# Refining an antibody against a bacterial single-strand binding protein

Target, a bacterial single-strand binding protein: MKQEMMNINANLVAEPIFSSFEKDGETVEVVNFALVKKYGKGKEYINCAAYGEKVETAKDFVKGDLIHIFGYFKEREKDGKTYKNFLVKSYNKIEKKENKEEE

Starting antibody Fv: VH: QVQLVQSGAEVKKPGASVKVSCKASGYTFTDFPMHWVRQAPGQGLEWMGRILPGEGDTKYAPRLQDRVTMTRDTSTSTVYMELSSLRSEDTAVYYCARTLSLTIAYWGQGTTVTVSS VL: DVVMTQSPLSLPVTLGQPASISCKSSQSLPRRNGKIFFNWFQQRPGQSPRRLIYWASKRSSGVPDRFSGSGSGTDFTLKISRVEAEDVGVYYCMQDVGPHPTFGQGTRLEIK

Computed backbone of the complex, before any changes:
Amino acid sequence: MKQEMMNINANLVAEPIFSSFEKDGETVEVVNFALVKKYGKGKEYINCAAYGEKVETAKDFVKGDLIHIFGYFKEREKDGKTYKNFLVKSYNKIEKKENKEEE
Amino acid sequence: QVQLVQSGAEVKKPGASVKVSCKASGYTFTDFPMHWVRQAPGQGLEWMGRILPGEGDTKYAPRLQDRVTMTRDTSTSTVYMELSSLRSEDTAVYYCARTLSLTIAYWGQGTTVTVSS
Amino acid sequence: DVVMTQSPLSLPVTLGQPASISCKSSQSLPRRNGKIFFNWFQQRPGQSPRRLIYWASKRSSGVPDRFSGSGSGTDFTLKISRVEAEDVGVYYCMQDVGPHPTFGQGTRLEIK
Repeated sequence: MKQEMMNINANLVAEPIFSSFEKDGETVEVVNFALVKKYGKGKEYINCAAYGEKVETAKDFVKGDLIHIFGYFKEREKDGKTYKNFLVKSYNKIEKKENKEEE
Repeated sequence: QVQLVQSGAEVKKPGASVKVSCKASGYTFTDFPMHWVRQAPGQGLEWMGRILPGEGDTKYAPRLQDRVTMTRDTSTSTVYMELSSLRSEDTAVYYCARTLSLTIAYWGQGTTVTVSS
Repeated sequence: DVVMTQSPLSLPVTLGQPASISCKSSQSLPRRNGKIFFNWFQQRPGQSPRRLIYWASKRSSGVPDRFSGSGSGTDFTLKISRVEAEDVGVYYCMQDVGPHPTFGQGTRLEIK
């Protein structure tokens, strides 16, 4: 089944969770975060994961930030339950207006 | 083991440019950010910027952003830092540095760049 | 920019005695999943910097247990419980939670 790449803008629910795991003797860096997108009277929560160097982008995210994500949804099963994660290929914080700079 | 091997020392005149290389080995090149940090003689450390080697995304120190460019070649696992419009105050040792656990961890041996007339 | 201010800038120490280096940030450094992106580096004479402590308090691999880091908010401390001759060098703090990383100005540790 081909994966459909999507662009989504949504707000960060809580601060990202950083972790790592070992694969073939190498450390793989991971960030997990949840976004919320409101539509009509409902909400949609999007559980995101980014791997490797991409995790760097999330280090300055704070709750409520508007985040653009590009990637695809992937389903997996664990203990008989289906989980749906958004695998991030690229992402960035969207800033409404520029704050004054400090040096 | 992680190794970062930088290009050799450079002597440049004011107004020229310099391009320093950093060849990475012992790990998956595209999995970790690479930073550049310089140290003027007898001075402390100054962060210059970083590159994400997989995507090529860059972030530069505001003081240098008009003059610094960071690139990479994934086929040779090498990052480059180019500094243009050199001044005498750019005389420094230039280090590449890779992160681990989202913080700078492994450092290259340094490249001395001397800018003099 | 987040300004990192170290004290003292020069630290003469008798061999075998403890040493303590302070680093203060110009703004509070937030936790991210219990982690603070704050580091200590050691630079021995003529060498590249070496990471000693990451996440404010975790020792890097191969770093002796006489080195310890602590702190949160704006105040961070590196301690060496018993200074050895090999500890001579310059120590830098660094934060990596703001718009870009910044270093303290360095503390030169010398044996008197």

The site was largely acidic. It combined a helix carrying Glu53, Glu56 and Lys59, strands carrying Phe18, Glu26 and Glu29, and loop residues such as Glu15 and Asp60. The heavy chain reached across the helix and strands, while the light chain lay around Ile17, Phe18 and Lys59.

Antibody residues are prefixed H: (heavy) or L: (light), and unprefixed residues belong to the target. Numbering is sequential along each chain and follows no antibody scheme. Every structure and binding outcome here was computed, not measured.

## 1. H:E55Y/L:R32I

The substitutions H:E55Y/L:R32I gave a poorer predicted binder than the starting design and were dropped. In CDR-H2, H:Tyr55 kept the backbone hydrogen bond to Glu53, rested against Lys54 and bonded to the Lys89 backbone. In CDR-L1, L:Ile32 met Phe18 but could not replace arginine's hydrogen bond to the Lys59 backbone, a loss that may have outweighed the gains.

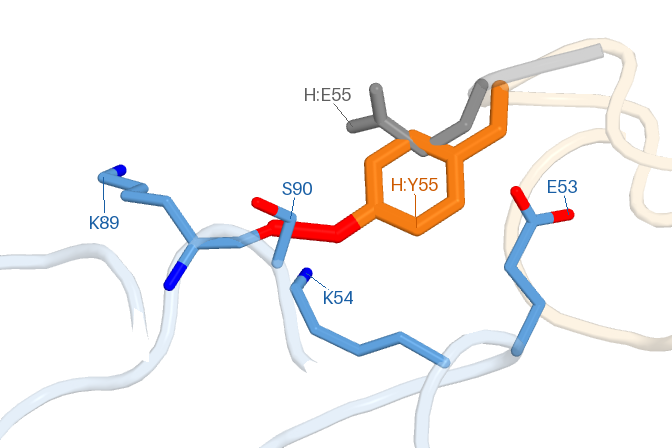
H:E55Y is shown with the old side chain gray, the new one orange, and target residues Glu53, Lys54, Lys89 and Ser90 blue. Each close-up shows one of several predicted models, with close polar atoms joined by dashes; only those that persist from model to model count as bonds in the text.

## 2. H:T30K/L:R31K

With H:T30K/L:R31K, predicted binding stayed about the same, and the starting design remained. Both positions were peripheral: before and after, H:30 only grazed Glu53 and L:31 only grazed Glu15. Placing lysine near an acid did not guarantee a salt bridge.

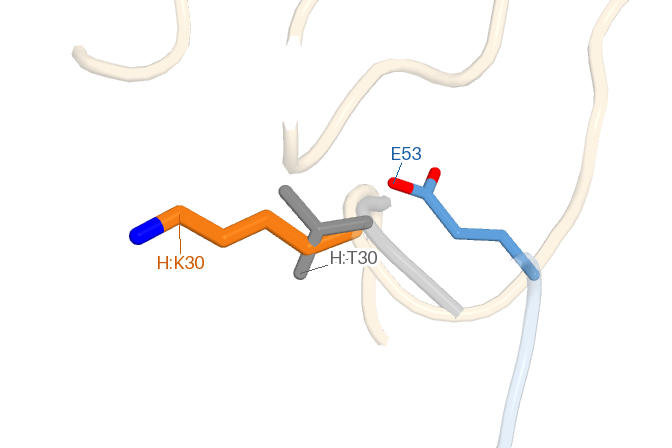
H:T30K is shown beside target Glu53.

## 3. H:F32Y/H:L100T

H:F32Y/H:L100T made a comparable predicted binder and was not kept. H:Tyr32 stayed at the margin, like the phenylalanine before it. In CDR-H3, H:Thr100 lost leucine's contact with Thr27, while new contacts elsewhere, including H:Arg50 against Glu56, may have compensated.

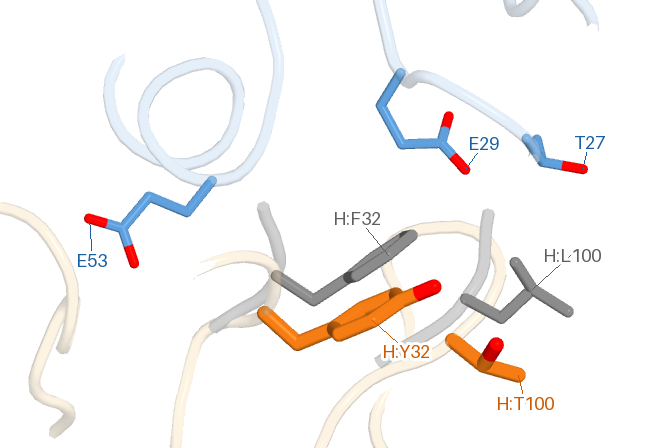
H:F32Y/H:L100T appears with target Thr27, Glu29 and Glu53.

## 4. H:F32M/L:R32D

A poorer predicted binder came from H:F32M/L:R32D, which was set aside. H:Met32 remained peripheral. L:Asp32 gave up arginine's bond to the Lys59 backbone and merely brushed the stretch from Glu15 to Phe18. A short acid was probably a weak substitute for a long hydrogen-bond donor.

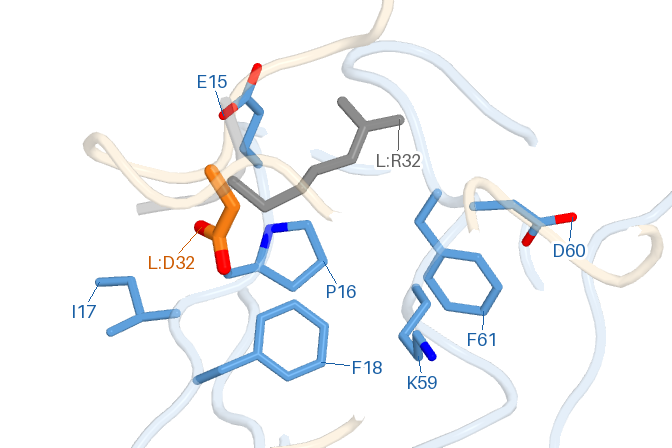
L:R32D is shown among target residues including Glu15, Phe18 and Lys59.

## 5. H:D31F/L:V97S

H:D31F/L:V97S produced a better predicted binder, which became the best design so far. In CDR-H1, H:Asp31 had sat close to the similarly charged Glu26. Phenylalanine lay against Glu26 and Val28 and preserved the backbone-to-backbone bond with Glu53. Trading repulsion for packing plausibly helped, although L:Ser97, in light contact with Lys59 and Asp60 from CDR-L3, may also have contributed.

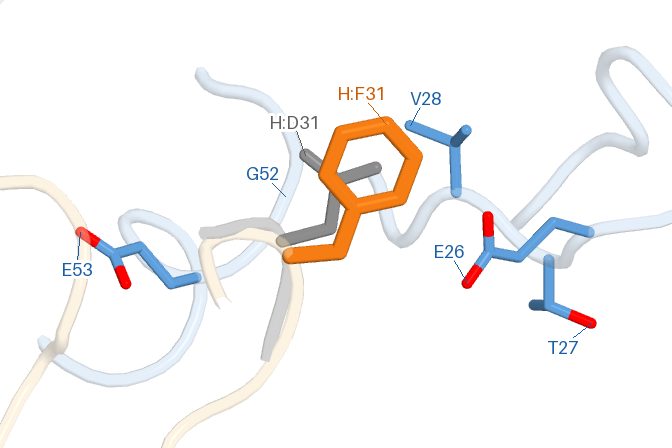
H:D31F appears with target residues including Glu26, Val28 and Glu53.

## 6. H:T30Y/H:G54N

Adding H:T30Y/H:G54N to the step 5 design made a far poorer predicted binder, and the pair was discarded. The contacts did not explain this: H:30 still skimmed Glu53, and the H:54 backbone still bonded to it. Glycine permits unusual backbone angles, which CDR-H2 may have needed.

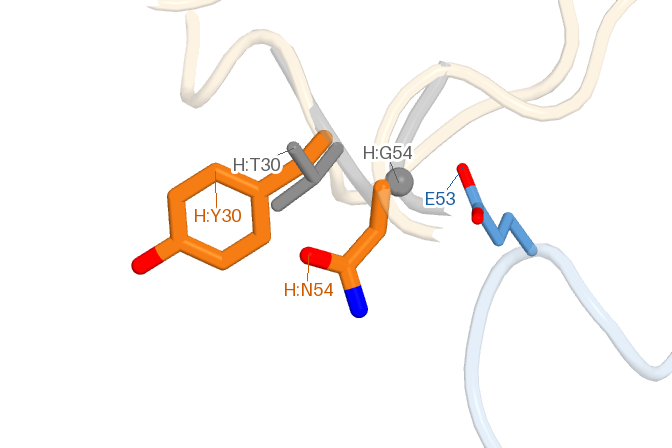
H:T30Y/H:G54N is shown with target Glu53.

## 7. H:L52D/H:S101R

The H:L52D/H:S101R variant was a much poorer predicted binder and went no further. H:Leu52 had nestled against Glu53 and Glu56. Aspartate lost the Glu56 contact and brought negative charge close to Glu53, whose bond to the H:Glu55 backbone disappeared. Meanwhile, H:Arg101 lost serine's backbone bond to Glu29. Either substitution could have been costly.

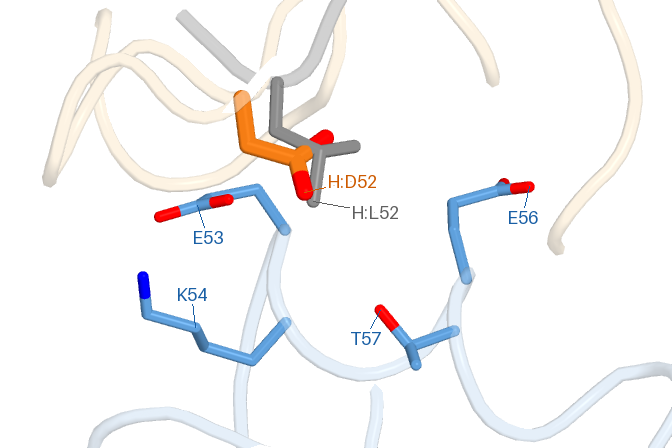
H:L52D appears beside target Glu53, Lys54, Glu56 and Thr57.

## 8. H:T28V/H:G54A

H:T28V/H:G54A yielded a poorer predicted binder and was dropped. H:Val28 kept the backbone bond to Glu26 but, lacking threonine's hydroxyl, exchanged the side-chain bond for simple packing. H:Ala54 retained its backbone bond to Glu53 and also pressed against that residue. The missing hydroxyl, reduced loop freedom or both may have been responsible.

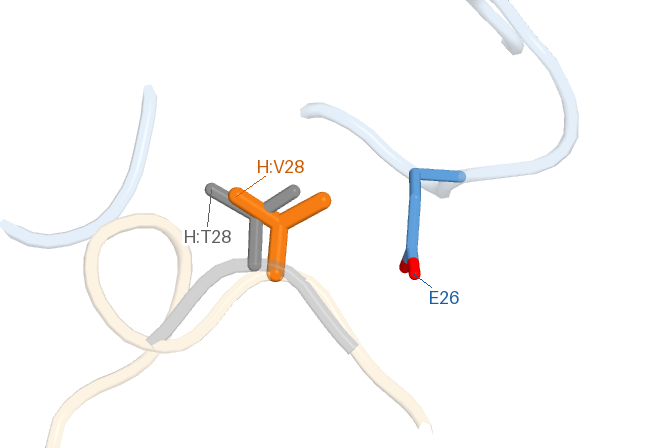
H:T28V is shown next to target Glu26.

## 9. H:R50G/H:L52K

After H:R50G/H:L52K, predicted binding was essentially unchanged, so the step 5 design stood. Both CDR-H2 positions lost their contact with Glu56, but H:Lys52 still lay along Glu53 and hydrogen-bonded to Thr57. Beside step 7, this suggested that the acidic helix tolerated positive charge at H:52 more readily than negative.

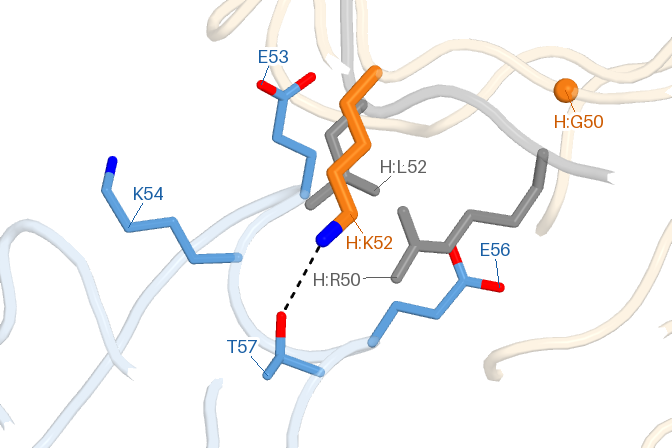
H:R50G/H:L52K appears with target Glu53, Lys54, Glu56 and Thr57.

## 10. H:F32N/H:G54P

With H:F32N/H:G54P, the design became a far poorer predicted binder and was abandoned. The complex could not be modelled reliably, leaving the new contacts unknown. H:Phe32 had been marginal, whereas H:Gly54 had bonded to Glu53 through its backbone. Proline, which is rigid and lacks a backbone amide hydrogen, may have disrupted that arrangement.

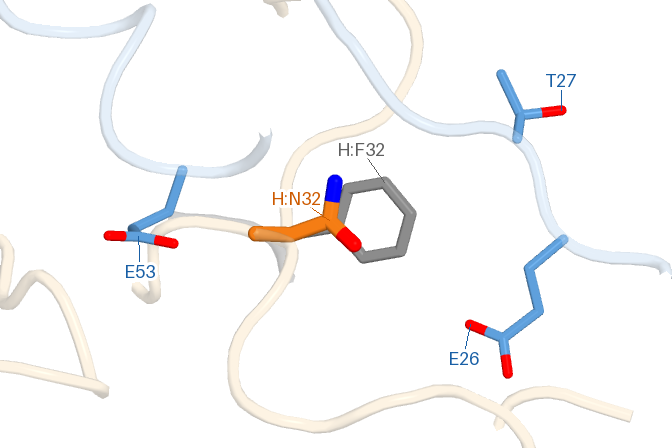
H:F32N is shown with target Glu26, Thr27 and Glu53.

## 11. H:L100G/L:P99A

H:L100G/L:P99A gave a better predicted binder and was carried forward. The contacts offered no clear reason. H:Leu100 had only brushed Thr27 and Glu29, glycine made no lasting contact, and L:99 stayed at the fringe of Asp60. Neighbouring H:Ser101 and H:Leu102 even lost interactions. A change in how CDR-H3 or CDR-L3 settled was one possibility.

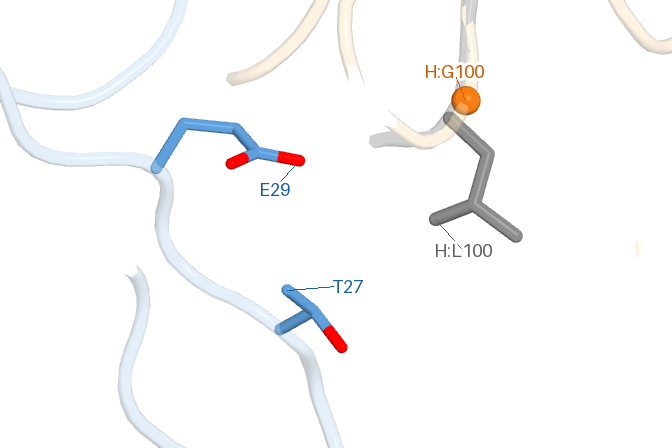
H:L100G appears near target Thr27 and Glu29.

## 12. H:P53I/L:S97L

Against the step 11 design, H:P53I/L:S97L was a poorer predicted binder and was not retained. H:Ile53 gained a backbone bond to Glu53 as H:Glu55 lost its own, and L:Leu97 hardly reached Lys59. Elsewhere, L:Arg32 left Asp60 and formed a salt bridge with Glu15. These mixed changes pointed to no single cause.

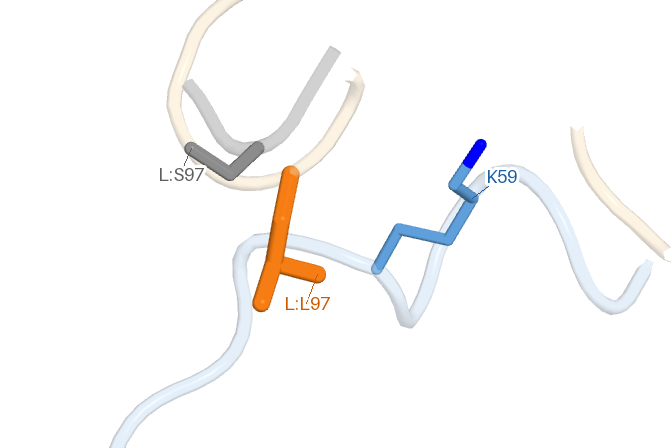
L:S97L is shown beside target Lys59.

## 13. H:L102F/L:R31E

A better predicted binder emerged from H:L102F/L:R31E and became the best design so far. In CDR-H3, H:Phe102 kept leucine's contacts with Phe18, Glu29 and Lys59, extended to Ser19 and Val55, and added a backbone bond to Glu29. H:Ser101 regained its bond to Glu29, and L:Arg32 paired with Glu15. The larger ring probably filled the space between strands and helix more fully. L:Glu31 had no stable target contact, though an indirect effect remained possible.

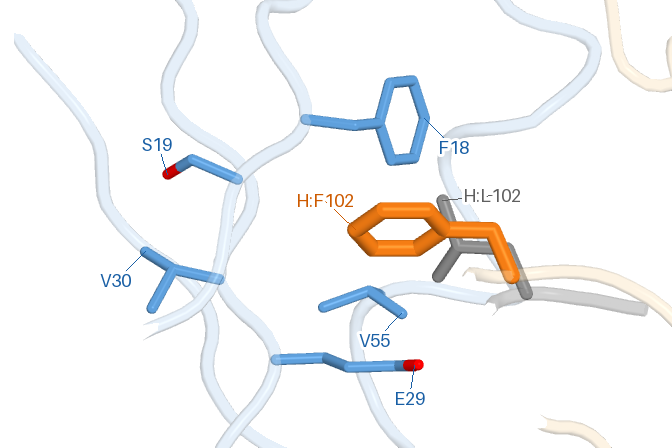
H:L102F appears among target Phe18, Ser19, Glu29, Val30 and Val55.

## 14. H:F102I/L:R32P

H:F102I/L:R32P made a poorer predicted binder than the step 13 design and was discarded. H:Ile102 rested against Lys59 but lost Ser19, Val55 and the backbone bond to Glu29. L:Pro32 still touched Phe18, without arginine's salt bridge to Glu15 or bond to the Lys59 backbone. Both sets of losses could have mattered.

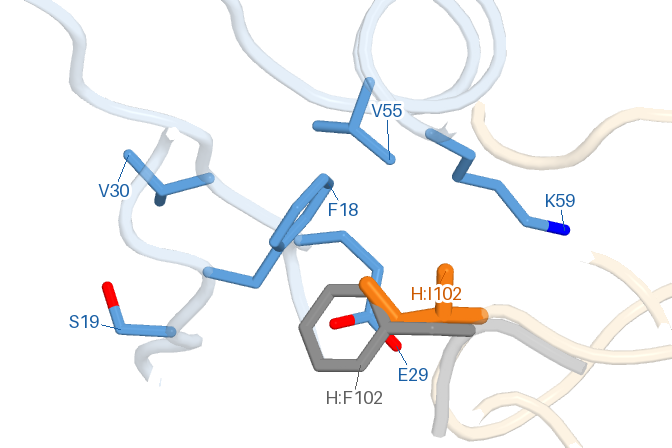
H:F102I is shown with target residues including Phe18, Ser19, Glu29, Val55 and Lys59.

## 15. H:F102L/L:S97L

The pair H:F102L/L:S97L resulted in a poorer predicted binder and was dropped. Restoring H:Leu102 removed the Ser19 and Val55 contacts and the backbone bonds from H:101 and H:102 to Glu29. This supported a role for the ring without isolating it, because the peripheral L:Leu97 had also accompanied the decline in step 12.

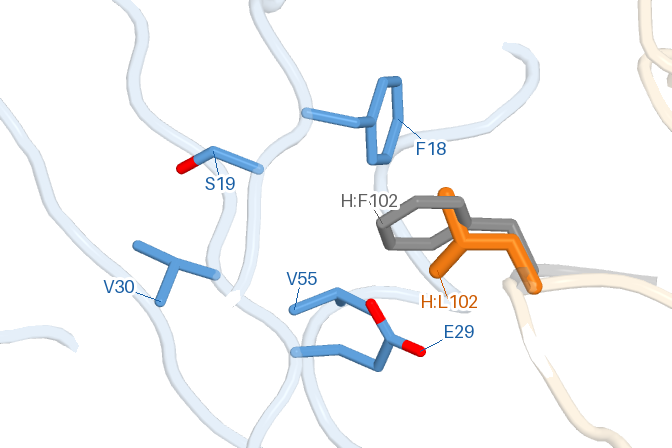
H:F102L appears with target Phe18, Ser19, Glu29, Val30 and Val55.

## 16. H:S101H/L:A99N

H:S101H/L:A99N left predicted binding about level and was not adopted. H:His101 maintained the bond to Glu29, and L:Asn99, like alanine, only grazed Asp60. Because the Glu29 bond used the antibody's backbone, it could apparently survive some side-chain changes, although it had vanished in the arginine variant of step 7.

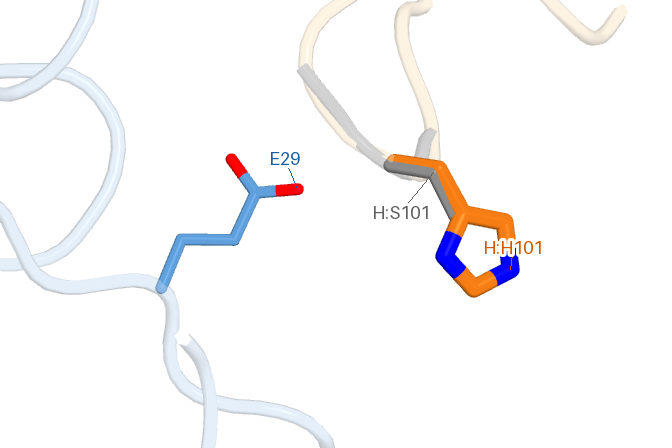
H:S101H is shown next to target Glu29.

## 17. H:K59E/L:F37E

Introducing H:K59E/L:F37E gave a far poorer predicted binder, which was set aside. No dependable model of the complex emerged. Previously, H:Lys59 had formed a salt bridge with Asp60, and L:Phe37 had lain against the target's Phe18 and Lys59. The glutamates presumably sacrificed both roles while adding negative charge opposite an acidic surface.

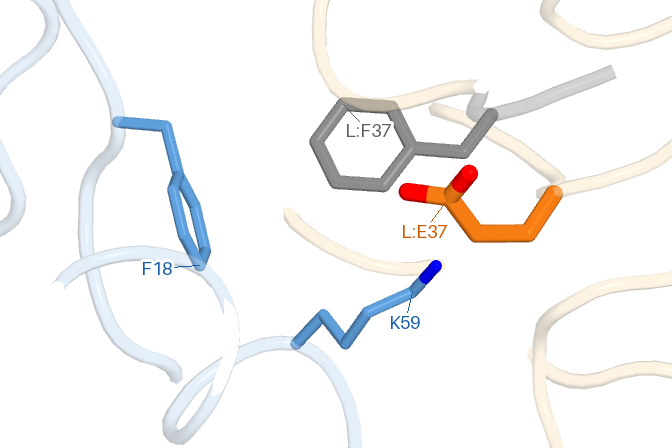
L:F37E appears beside target Phe18 and Lys59.

## 18. H:T28N/L:S97Y

H:T28N/L:S97Y was a poorer predicted binder and was not kept. H:Asn28 lost threonine's backbone and side-chain bonds to Glu26, while L:Tyr97 only skimmed Lys59, Asp60 and Val62. Losing the hold on Glu26 was a plausible cause, though extra bulk at L:97 may have contributed.

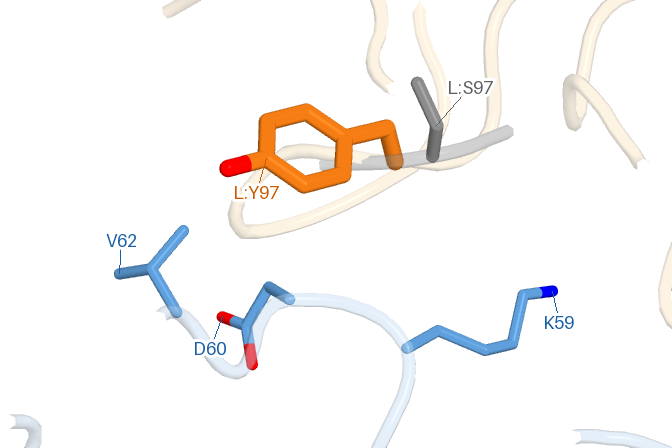
L:S97Y is shown with target Lys59, Asp60 and Val62.

## The final design

The overall best was the step 13 design, a far better predicted binder than the start, with a confidently modelled interface. It combined H:D31F/L:V97S, H:L100G/L:P99A and H:L102F/L:R31E.

Final sequence: VH: QVQLVQSGAEVKKPGASVKVSCKASGYTFTFFPMHWVRQAPGQGLEWMGRILPGEGDTKYAPRLQDRVTMTRDTSTSTVYMELSSLRSEDTAVYYCARTGSFTIAYWGQGTTVTVSS VL: DVVMTQSPLSLPVTLGQPASISCKSSQSLPERNGKIFFNWFQQRPGQSPRRLIYWASKRSSGVPDRFSGSGSGTDFTLKISRVEAEDVGVYYCMQDSGAHPTFGQGTRLEIK

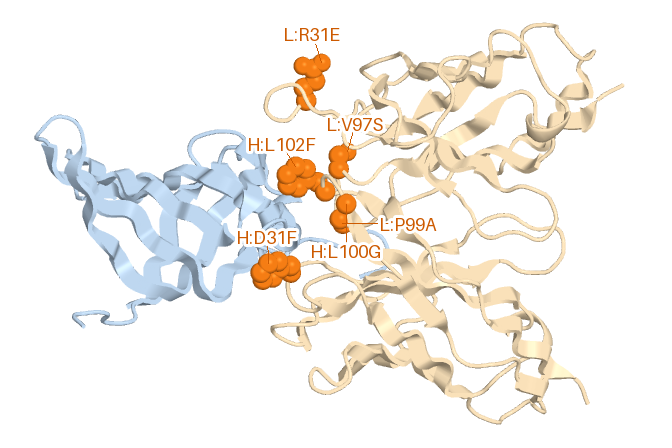
The whole final complex is shown with the target pale blue, the antibody pale orange, and side chains that differ from the start as orange spheres.

## What this target wants from a binder

Since substitutions came in pairs, preferences at single positions remained inferences. The predictions favored aromatic side chains at H:31 against Glu26, at H:102 among Phe18, Ser19, Glu29 and Val55, and at L:37 against Phe18 and Lys59.

Around these rings, they favored well-placed polar groups: the H:Thr28 hydroxyl for Glu26, L:Arg32 for Glu15 and the target's Lys59 backbone, and H:Lys59 for Asp60. Acids suited positions with a basic partner, as H:Glu55 had in Lys54 and L:Asp96 in Lys59. H:Pro33 and H:Leu52 covered the helix, while the backbones of H:Gly54 and H:Ser101 held Glu53 and Glu29, respectively. Small residues at H:100, L:97 and L:99 accompanied gains despite making little contact.

The predictions argued against acids at H:31, H:52, H:59 and L:37, against bulk at L:97 or an aliphatic side chain at H:102, and against replacing H:Thr28, H:Gly54 or L:Arg32.